# Editing an antibody Fv against the cytochrome c oxidase copper chaperone

The target was the cytochrome c oxidase copper chaperone.

Target sequence: MGNVSEKVEAASTSTTPNNETPKKLKPCCACPETKKVRDACIIENGEENCKHLIEAHKECMRKAGFNI

Starting Fv: VH: QVQLVQSGAEVKKPGSSVKVSCKASGYTDDKDDESWVRQAPGQGLEYLGIIDFFDGATNYNEKFKGRVTITADKSTSTAYMELSSLRSEDTAVYYCARADDVYYYYDDDTFVWGQGTMVTVSS VL: DVVMTQSPLSLPVTLGQPASISCRSSQSLNDTYAFDFLYWFQQRPGQSPRRLIYKELNGASGVPDRFSGSGSGTDFTLKISRVEAEDVGVYYCMQALHLPFTFGQGTKLEIK

The two are predicted to dock like this:
């Protein structure tokens, strides 16, 4: 199925600023870079030590049109 | 294999709400997305919304004008879909469906459906 | 929304003969990802849908080899090489890349 990093990079570049509603991807695919960094931090350091990365991912998801 | 078991059939009056549960059993991973879909009698399939079990992110089909709310309890692998302000045209079989996060698994993607929950809205 | 258009909507087939169902999307489903996000479901009378094919080369577990999928981008085809009586039902394509997910209208397969 390929490496996660290869698939993730493509998803993060698909937004189109010319429309009022940007192209929406399903949750797995919408904010791959912030998701990857958040998850790595949580595994390594525990959730309590990753608040800034968790919030960065939430902000990305909100811009992509998700309720989070 | 994952199996999705939904709550039982319901009969509701117009203007009320219904909340359908969907519990996953068997081997599960909290990286799944769960979609909700309905099918009116004799009709096709219609998307309601989706939830990410890990962080709770949701998206709803705007066709329902905010009447749909999806929540999840990942400790019990159970999701809930609530449809408010019911009308007779909301009479349908409601399905949950779950697919693995394609970016985090090396196995084939799965897309498993629950058994369906009949919701009848009648006065 | 991505519009999924199936043809034919009604498909009477003689037992043992091949069948082919077309599904066309209004937008490409071949994004920069490694996979098409096009699914085929079979719904037998009175049952929940079940997955047949989630990508061109892979059938779902428990699906007979006579079912195959092909296509990419905007044009997709489900083929049944030799129709059997158990194949009666409605077949749906669905795209699962863009929200909202959208389905084709369904193709009702019947034995004539």
């Amino acid at each position: 199925m390929g490496n996660v990093s290869e698939k993730v990079e493509a998803a993060s570049t698909s937004t189109t600023p010319n429309n009022e509603t940007p192209k929406k991807l399903k949750p797995c695919c919408a904010c791959p870079e912030t998701k990857k960094v958040r998850d790595a931090c949580i595994i390594e350091n525990g959730e309590e030590n990753c608040k800034h990365l968790i919030e960065a991912h939430k902000e990305c998801m909100r811009k992509a049109g998700f309720n989070i | 294999q994952v199996q999705l078991v939904q709550s039982g059939a319901e009969v509701k009056k117009p203007g009320s709400s219904v909340k359908v549960s969907c519990k996953a059993s068997g081997y599960t991973d909290d990286k799944d997305d769960e979609s909700w879909v309905r099918q009116a009698p004799g009709q096709g399939l219609e998307y309601l919304g989706i939830i990410d079990f890990f962080d709770g992110a949701t998206n709803y089909n705007e066709k329902f004008k905010g009447r749909v709310t999806i929540t999840a309890d990942k400790s019990t692998s159970t999701a809930y879909m609530e449809l408010s302000s019911l009308r007779s045209e909301d009479t349908a079989v409601y399905y949950c469906a779950r697919a693995d996060d394609v970016y985090y698994y090396y196995d084939d993607d799965t897309f498993v459906w629950g058994q369906g929950t009949m919701v009848t809205v009648s006065s | 929304d991505v519009v999924m258009t199936q043809s034919p909507l009604s498909l009477p087939v003689t037992l043992g003969q091949p069948a082919s169902i077309s599904c066309r999307s209004s937008q490409s489903l071949n994004d920069t990802y490694a996979f098409d996000f096009l699914y085929w479901f079979q719904q037998r009378p009175g049952q929940s849908p079940r997955r047949l094919i989630y990508k061109e080369l892979n059938g779902a577990s428990g699906v007979p080899d006579r079912f195959s999928g092909s296509g990419s981008g905007t044009d997709f085809t489900l083929k049944i090489s030799r129709v059997e009586a158990e194949d009666v039902g409605v077949y749906y394509c669905m795209q699962a890349l863009h929200l909202p997910f959208t389905f084709g209208q369904g193709t009702k397969l019947e034995i004539k």

All structures and outcomes here were predicted by computation; none was measured.

## The light-chain loops and CDR-H2

The first design, heavy-chain D55->L + light-chain Y33->K (numbered sequentially along each chain), ranked about level with the starting Fv. Neither could be placed reliably on the target, leaving no contacts to compare. The starting Fv remained the template.

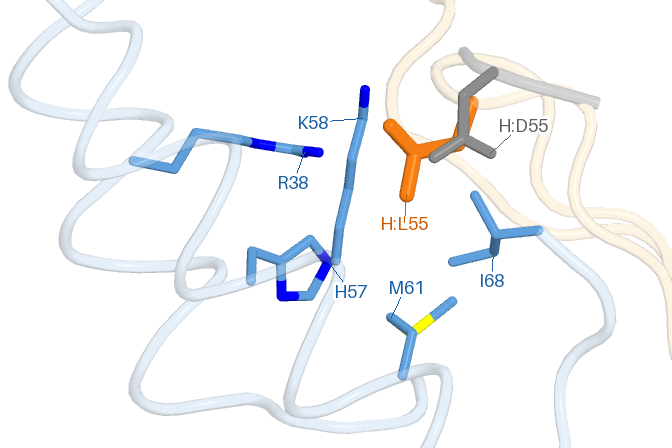
Heavy-chain D55->L near target R38, H57, K58, M61 and I68, with the old binder overlaid on the new pose (old side chain gray, new orange, target blue). The close-ups each come from a single predicted structure, whose polar contacts are dashed; some don't hold up in repeat predictions, and the text doesn't count them.

Heavy-chain V102->D + light-chain Y33->K + light-chain H98->Y ranked far higher and became the template. A well-defined pose emerged, with light-chain Y98 against target K23 and L25, while the other two new residues made no lasting contact. An aromatic ring suits leucine and the hydrocarbon stem of lysine, but no single edit could be credited.

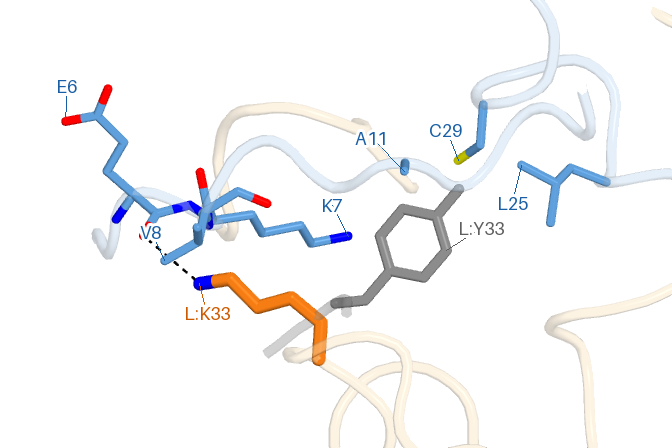
Light-chain Y33->K with target E6, K7, V8, A11, L25 and C29.

With heavy-chain D55->L + light-chain L29->V, the modelled interaction got weaker. Heavy-chain D55 had formed a salt bridge with target R38 and touched I68; in a different pose, leucine met target K58 and M61. Light-chain position 29 had no stable contact either way. This exchange of contacts did not by itself explain the decline.

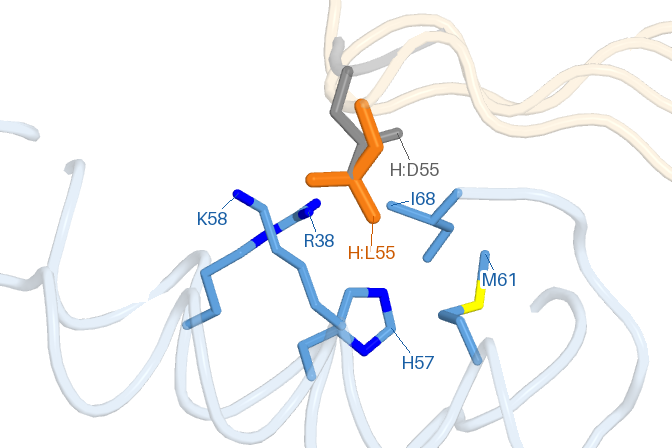
Heavy-chain D55->L near target R38, K58, M61 and I68, with the old binder overlaid on the new pose.

Heavy-chain D102->K + light-chain K33->E + light-chain Y98->R was predicted to diminish binding sharply, and no reliable pose remained. Only the tyrosine had held steady contacts, with target K23 and L25. Arginine may have been unwelcome beside this lysine-rich loop, although the two charge reversals could also have mattered.

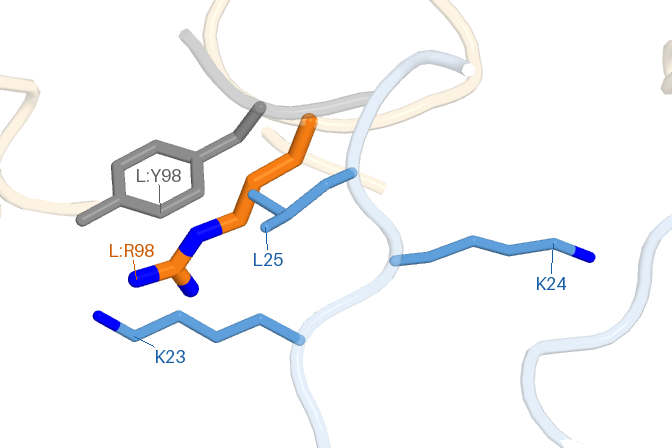
Light-chain Y98->R with target K23, K24 and L25.

## Around target P27 to K36

Heavy-chain K31->R + D33->M + I50->M + D108->H ranked far lower and could not be placed with confidence. Heavy-chain D33 and I50 had both rested against target P27, whereas the other two had no regular partner. Longer methionines may have crowded the rigid proline.

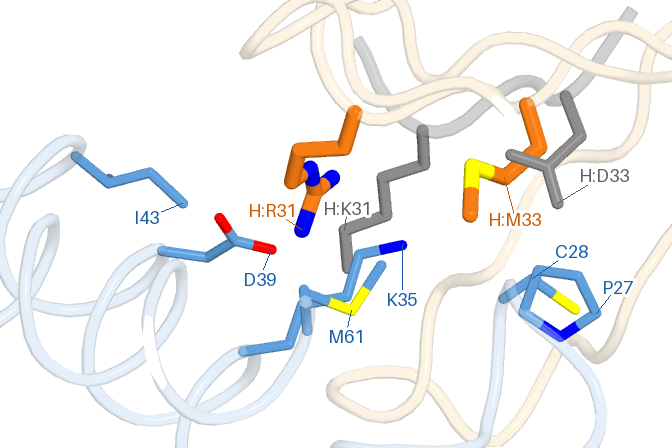
Heavy-chain D33->M + K31->R with target P27, C28, K35 and D39.

The design carrying heavy-chain Y103->E + heavy-chain Y104->I + light-chain D36->Y was expected to be a weaker binder. Heavy-chain Y103 had covered target C29 and P32, while its neighbour Y104 lay against target P32 and K36 and hydrogen-bonded to E33. As the pose shifted, the glutamate found no partner, the isoleucine met target S5 and E6, and the new tyrosine only grazed target N3. Heavy-chain D101 also lost target K26. Removing both rings plausibly loosened the hold on the helix.

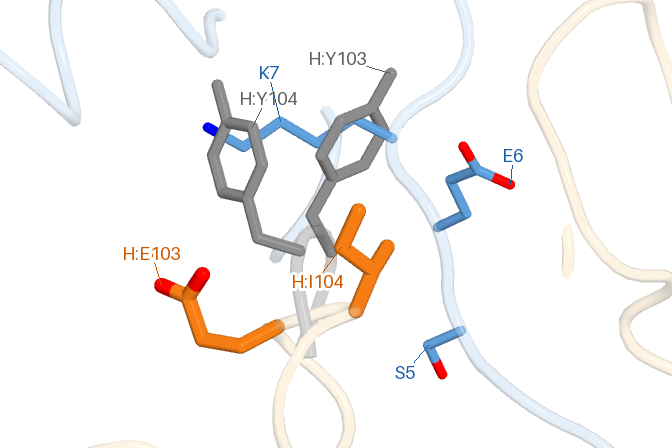
Heavy-chain Y103->E + Y104->I near target S5, E6 and K7, with the old binder overlaid on the new pose.

Heavy-chain D33->L + heavy-chain Y103->L + light-chain L99->Q ranked far lower, with no dependable pose. The two heavy-chain residues had touched target P27, C29 and P32. Light-chain L99 had contacted target K24, L25, K26 and F66, with a backbone hydrogen bond to K24. With three contact sites altered together, the cause stayed unresolved.

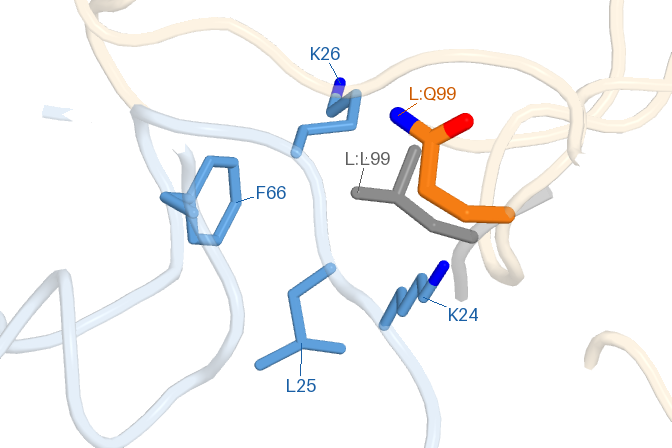
Light-chain L99->Q with target K24, L25, K26 and F66.

Heavy-chain D55->L + Y103->G + Y105->D, together with light-chain D36->Y, made the modelled interaction much weaker. In a different pose, the leucine traded target R38 and I68 for K58 and M61, and the new aspartate made no stable contact. Light-chain Y36 gained target L25, P27 and a hydrogen bond to the K23 backbone. The glycine, however, merely brushed target K24 and K26, so losing the ring over target C29 and P32 may have outweighed those gains.

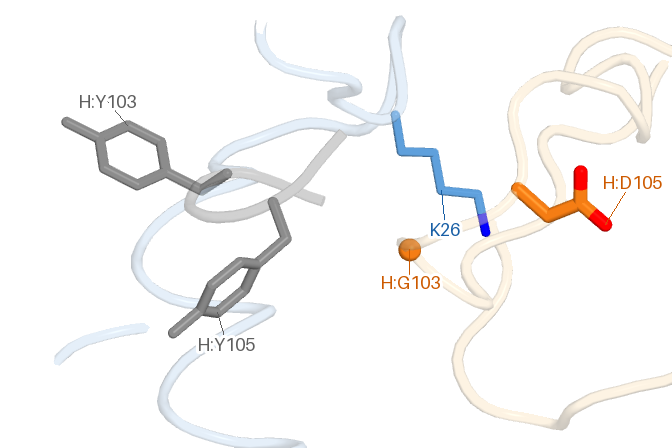
Heavy-chain Y103->G + Y105->D near target K26, with the old binder overlaid on the new pose.

## CDR-L3 and the target's lysine-rich loop

Light-chain F37->W + L99->D was predicted to boost binding, and this design became the template. The larger ring kept target C29 and exchanged K26 for L25. The aspartate touched only target K24, giving up leucine's other contacts and backbone hydrogen bond, but its charge may have suited the nearby lysines. Heavy-chain D33, I50 and N59 gained target C28, K26 and K24, respectively. Meanwhile, heavy-chain A57 lost target F66, and light-chain L97 and Y98 lost target L25. Neither edit was tested alone.

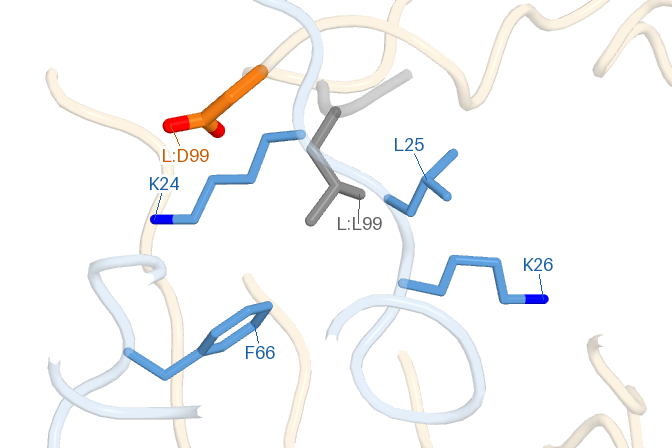
Light-chain L99->D with target K24, L25, K26 and F66.

Heavy-chain D33->L + heavy-chain D52->F + light-chain L97->Q ranked far lower, and its placement became uncertain. Both aspartates had touched target P27, and heavy-chain D33 had also hydrogen-bonded to the target C28 backbone, which a leucine side chain cannot do. Light-chain L97 had lain against target K23 and paired backbones with K24. Lost polar bonding and added bulk near the proline were plausible causes.

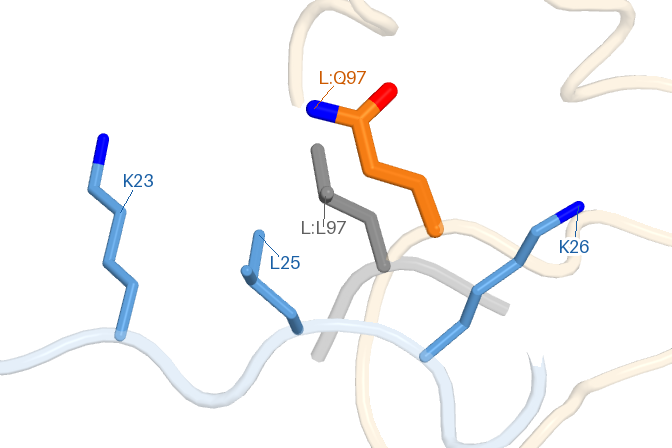
Light-chain L97->Q with target K23, L25 and K26.

## CDR-H2, CDR-H3 and the target helices

With heavy-chain F53->P + D55->L + Y105->D and light-chain T32->S, the modelled interaction got stronger, and all four edits entered the template. The leucine gave up the salt bridge to target R38 and the contact with I68, settling against target H57 and K58, whose ring and stem can accommodate a nonpolar neighbour. Light-chain position 32 lost target T15, and heavy-chain positions 53 and 105 had no persistent contacts before or after. Because D55->L had also appeared in lower-ranking designs, any benefit probably depended on context, perhaps a loop reshaped by proline.

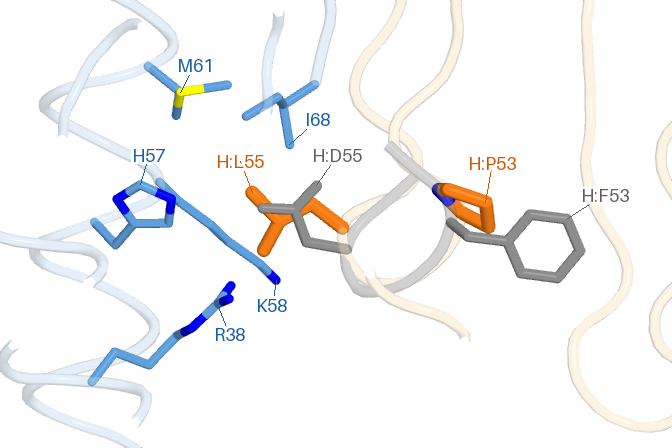
Heavy-chain D55->L + F53->P with target R38, H57, K58, M61 and I68.

Heavy-chain I50->W + A57->S + N59->F + D101->W was expected to be a much weaker binder, and it had no credible pose. In the template, the isoleucine had touched target K26 and P27, and the alanine target I68. The asparagine had hydrogen-bonded to target K24, and the aspartate had formed a salt bridge with target K26. Three large aromatics probably crowded the site while depriving both lysines of polar partners.

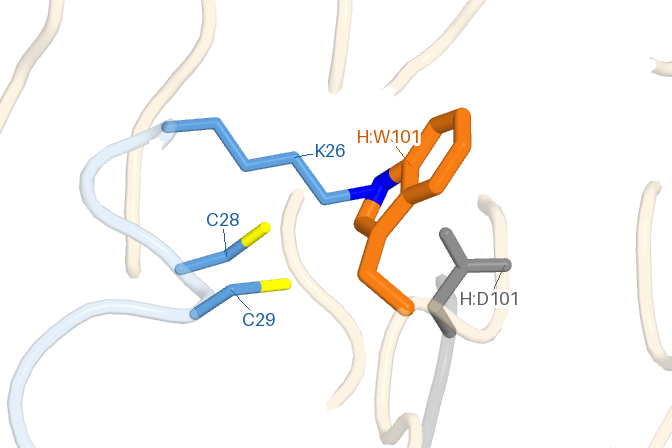
Heavy-chain D101->W with target K26, C28 and C29.

Heavy-chain P53->I + heavy-chain Y104->I + light-chain W37->Q ranked far lower. Neither isoleucine engaged the target, so the tyrosine's contacts with target P32, E33 and K36 disappeared. The glutamine hydrogen-bonded to target K26 in place of tryptophan's contacts with target L25 and C29. Heavy-chain I50 lost target K26, and heavy-chain D101 moved its salt bridge from target K26 to K35. The new polar contacts apparently could not replace two aromatic surfaces.

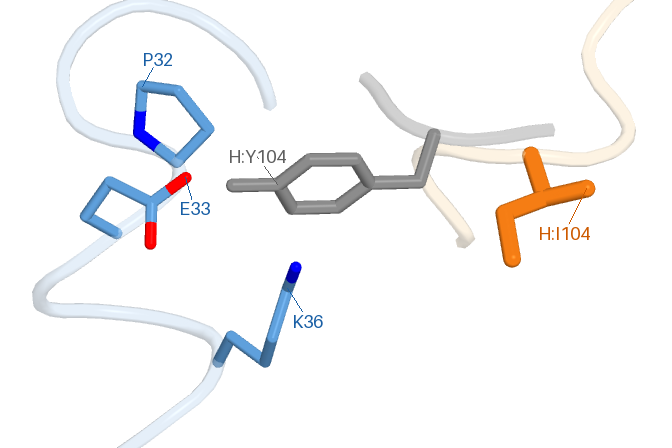
Heavy-chain Y104->I with target P32, E33 and K36.

Heavy-chain Y103->S + Y104->I was predicted to diminish binding greatly. The serine made no lasting contact, and the isoleucine kept only target P32. The pose shifted, separating heavy-chain I50 and D101 from target K26 and breaking the hydrogen bond from heavy-chain N59 to target K24. This design isolated the tyrosine pair and suggested that it also steadied contacts elsewhere.

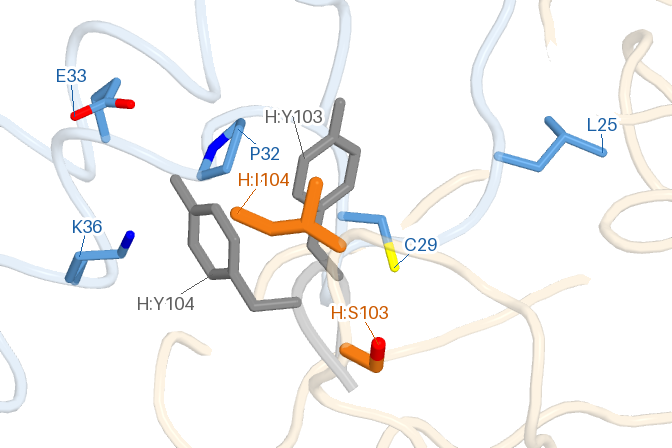
Heavy-chain Y103->S + Y104->I with target C29, P32, E33 and K36.

Heavy-chain L55->F + A57->Y, combined with light-chain S32->G + Y98->K, ranked far lower and yielded no trustworthy pose. The new rings may have been too bulky where leucine had met target H57 and K58 and alanine had met target I68. Light-chain Y98 had lain along target T21, P22 and K23, where lysine, like arginine earlier, risked repulsion. The serine had no steady contact to lose.

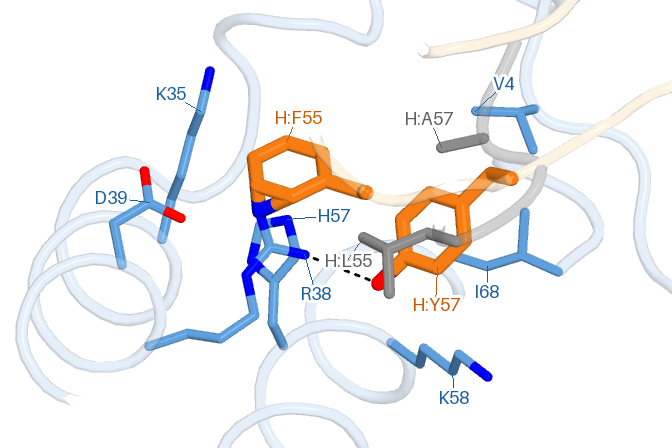
Heavy-chain L55->F + A57->Y with target R38, H57, K58 and I68.

## The whole interface

The best design ranked far higher than the start. It carried heavy-chain F53->P + D55->L + V102->D + Y105->D and light-chain T32->S + Y33->K + F37->W + H98->Y + L99->D.

Final Fv: VH: QVQLVQSGAEVKKPGSSVKVSCKASGYTDDKDDESWVRQAPGQGLEYLGIIDPFLGATNYNEKFKGRVTITADKSTSTAYMELSSLRSEDTAVYYCARADDDYYDYDDDTFVWGQGTMVTVSS VL: DVVMTQSPLSLPVTLGQPASISCRSSQSLNDSKAFDWLYWFQQRPGQSPRRLIYKELNGASGVPDRFSGSGSGTDFTLKISRVEAEDVGVYYCMQALYDPFTFGQGTKLEIK

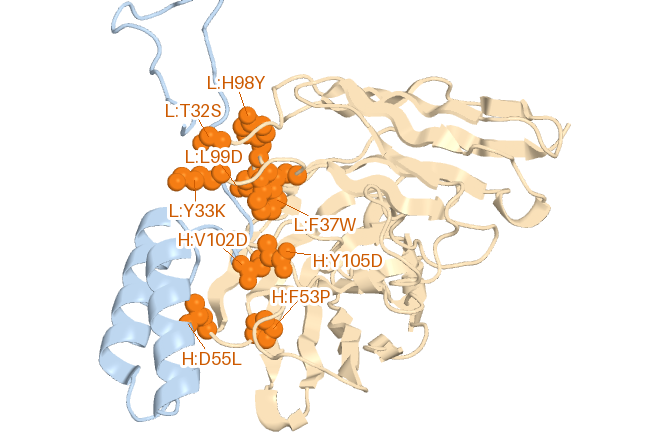
The final complex, with the target pale blue, the binder pale orange and side chains that differ from the start as orange spheres.

Along the target's K23 to C29 loop, the predictions favored acidic or polar partners: heavy-chain D101 for target K26, heavy-chain N59 and light-chain D99 for target K24, and heavy-chain D33 for the target C28 backbone. Aromatic light-chain W37 and Y98 lined the same loop, while modestly sized heavy-chain I50 and D52 accommodated target P27. The clearest preference was for the heavy-chain Y103 and Y104 pair around target P32. In CDR-H2, nonpolar F54, L55 and A57 met target I42, H57 and I68, respectively.

The predictions disfavored removing that tyrosine pair, adding bulk around target P27, making heavy-chain D33 or D101 hydrophobic, and placing a positive charge at light-chain position 98. Since every design combined edits, each single-position preference remained an inference.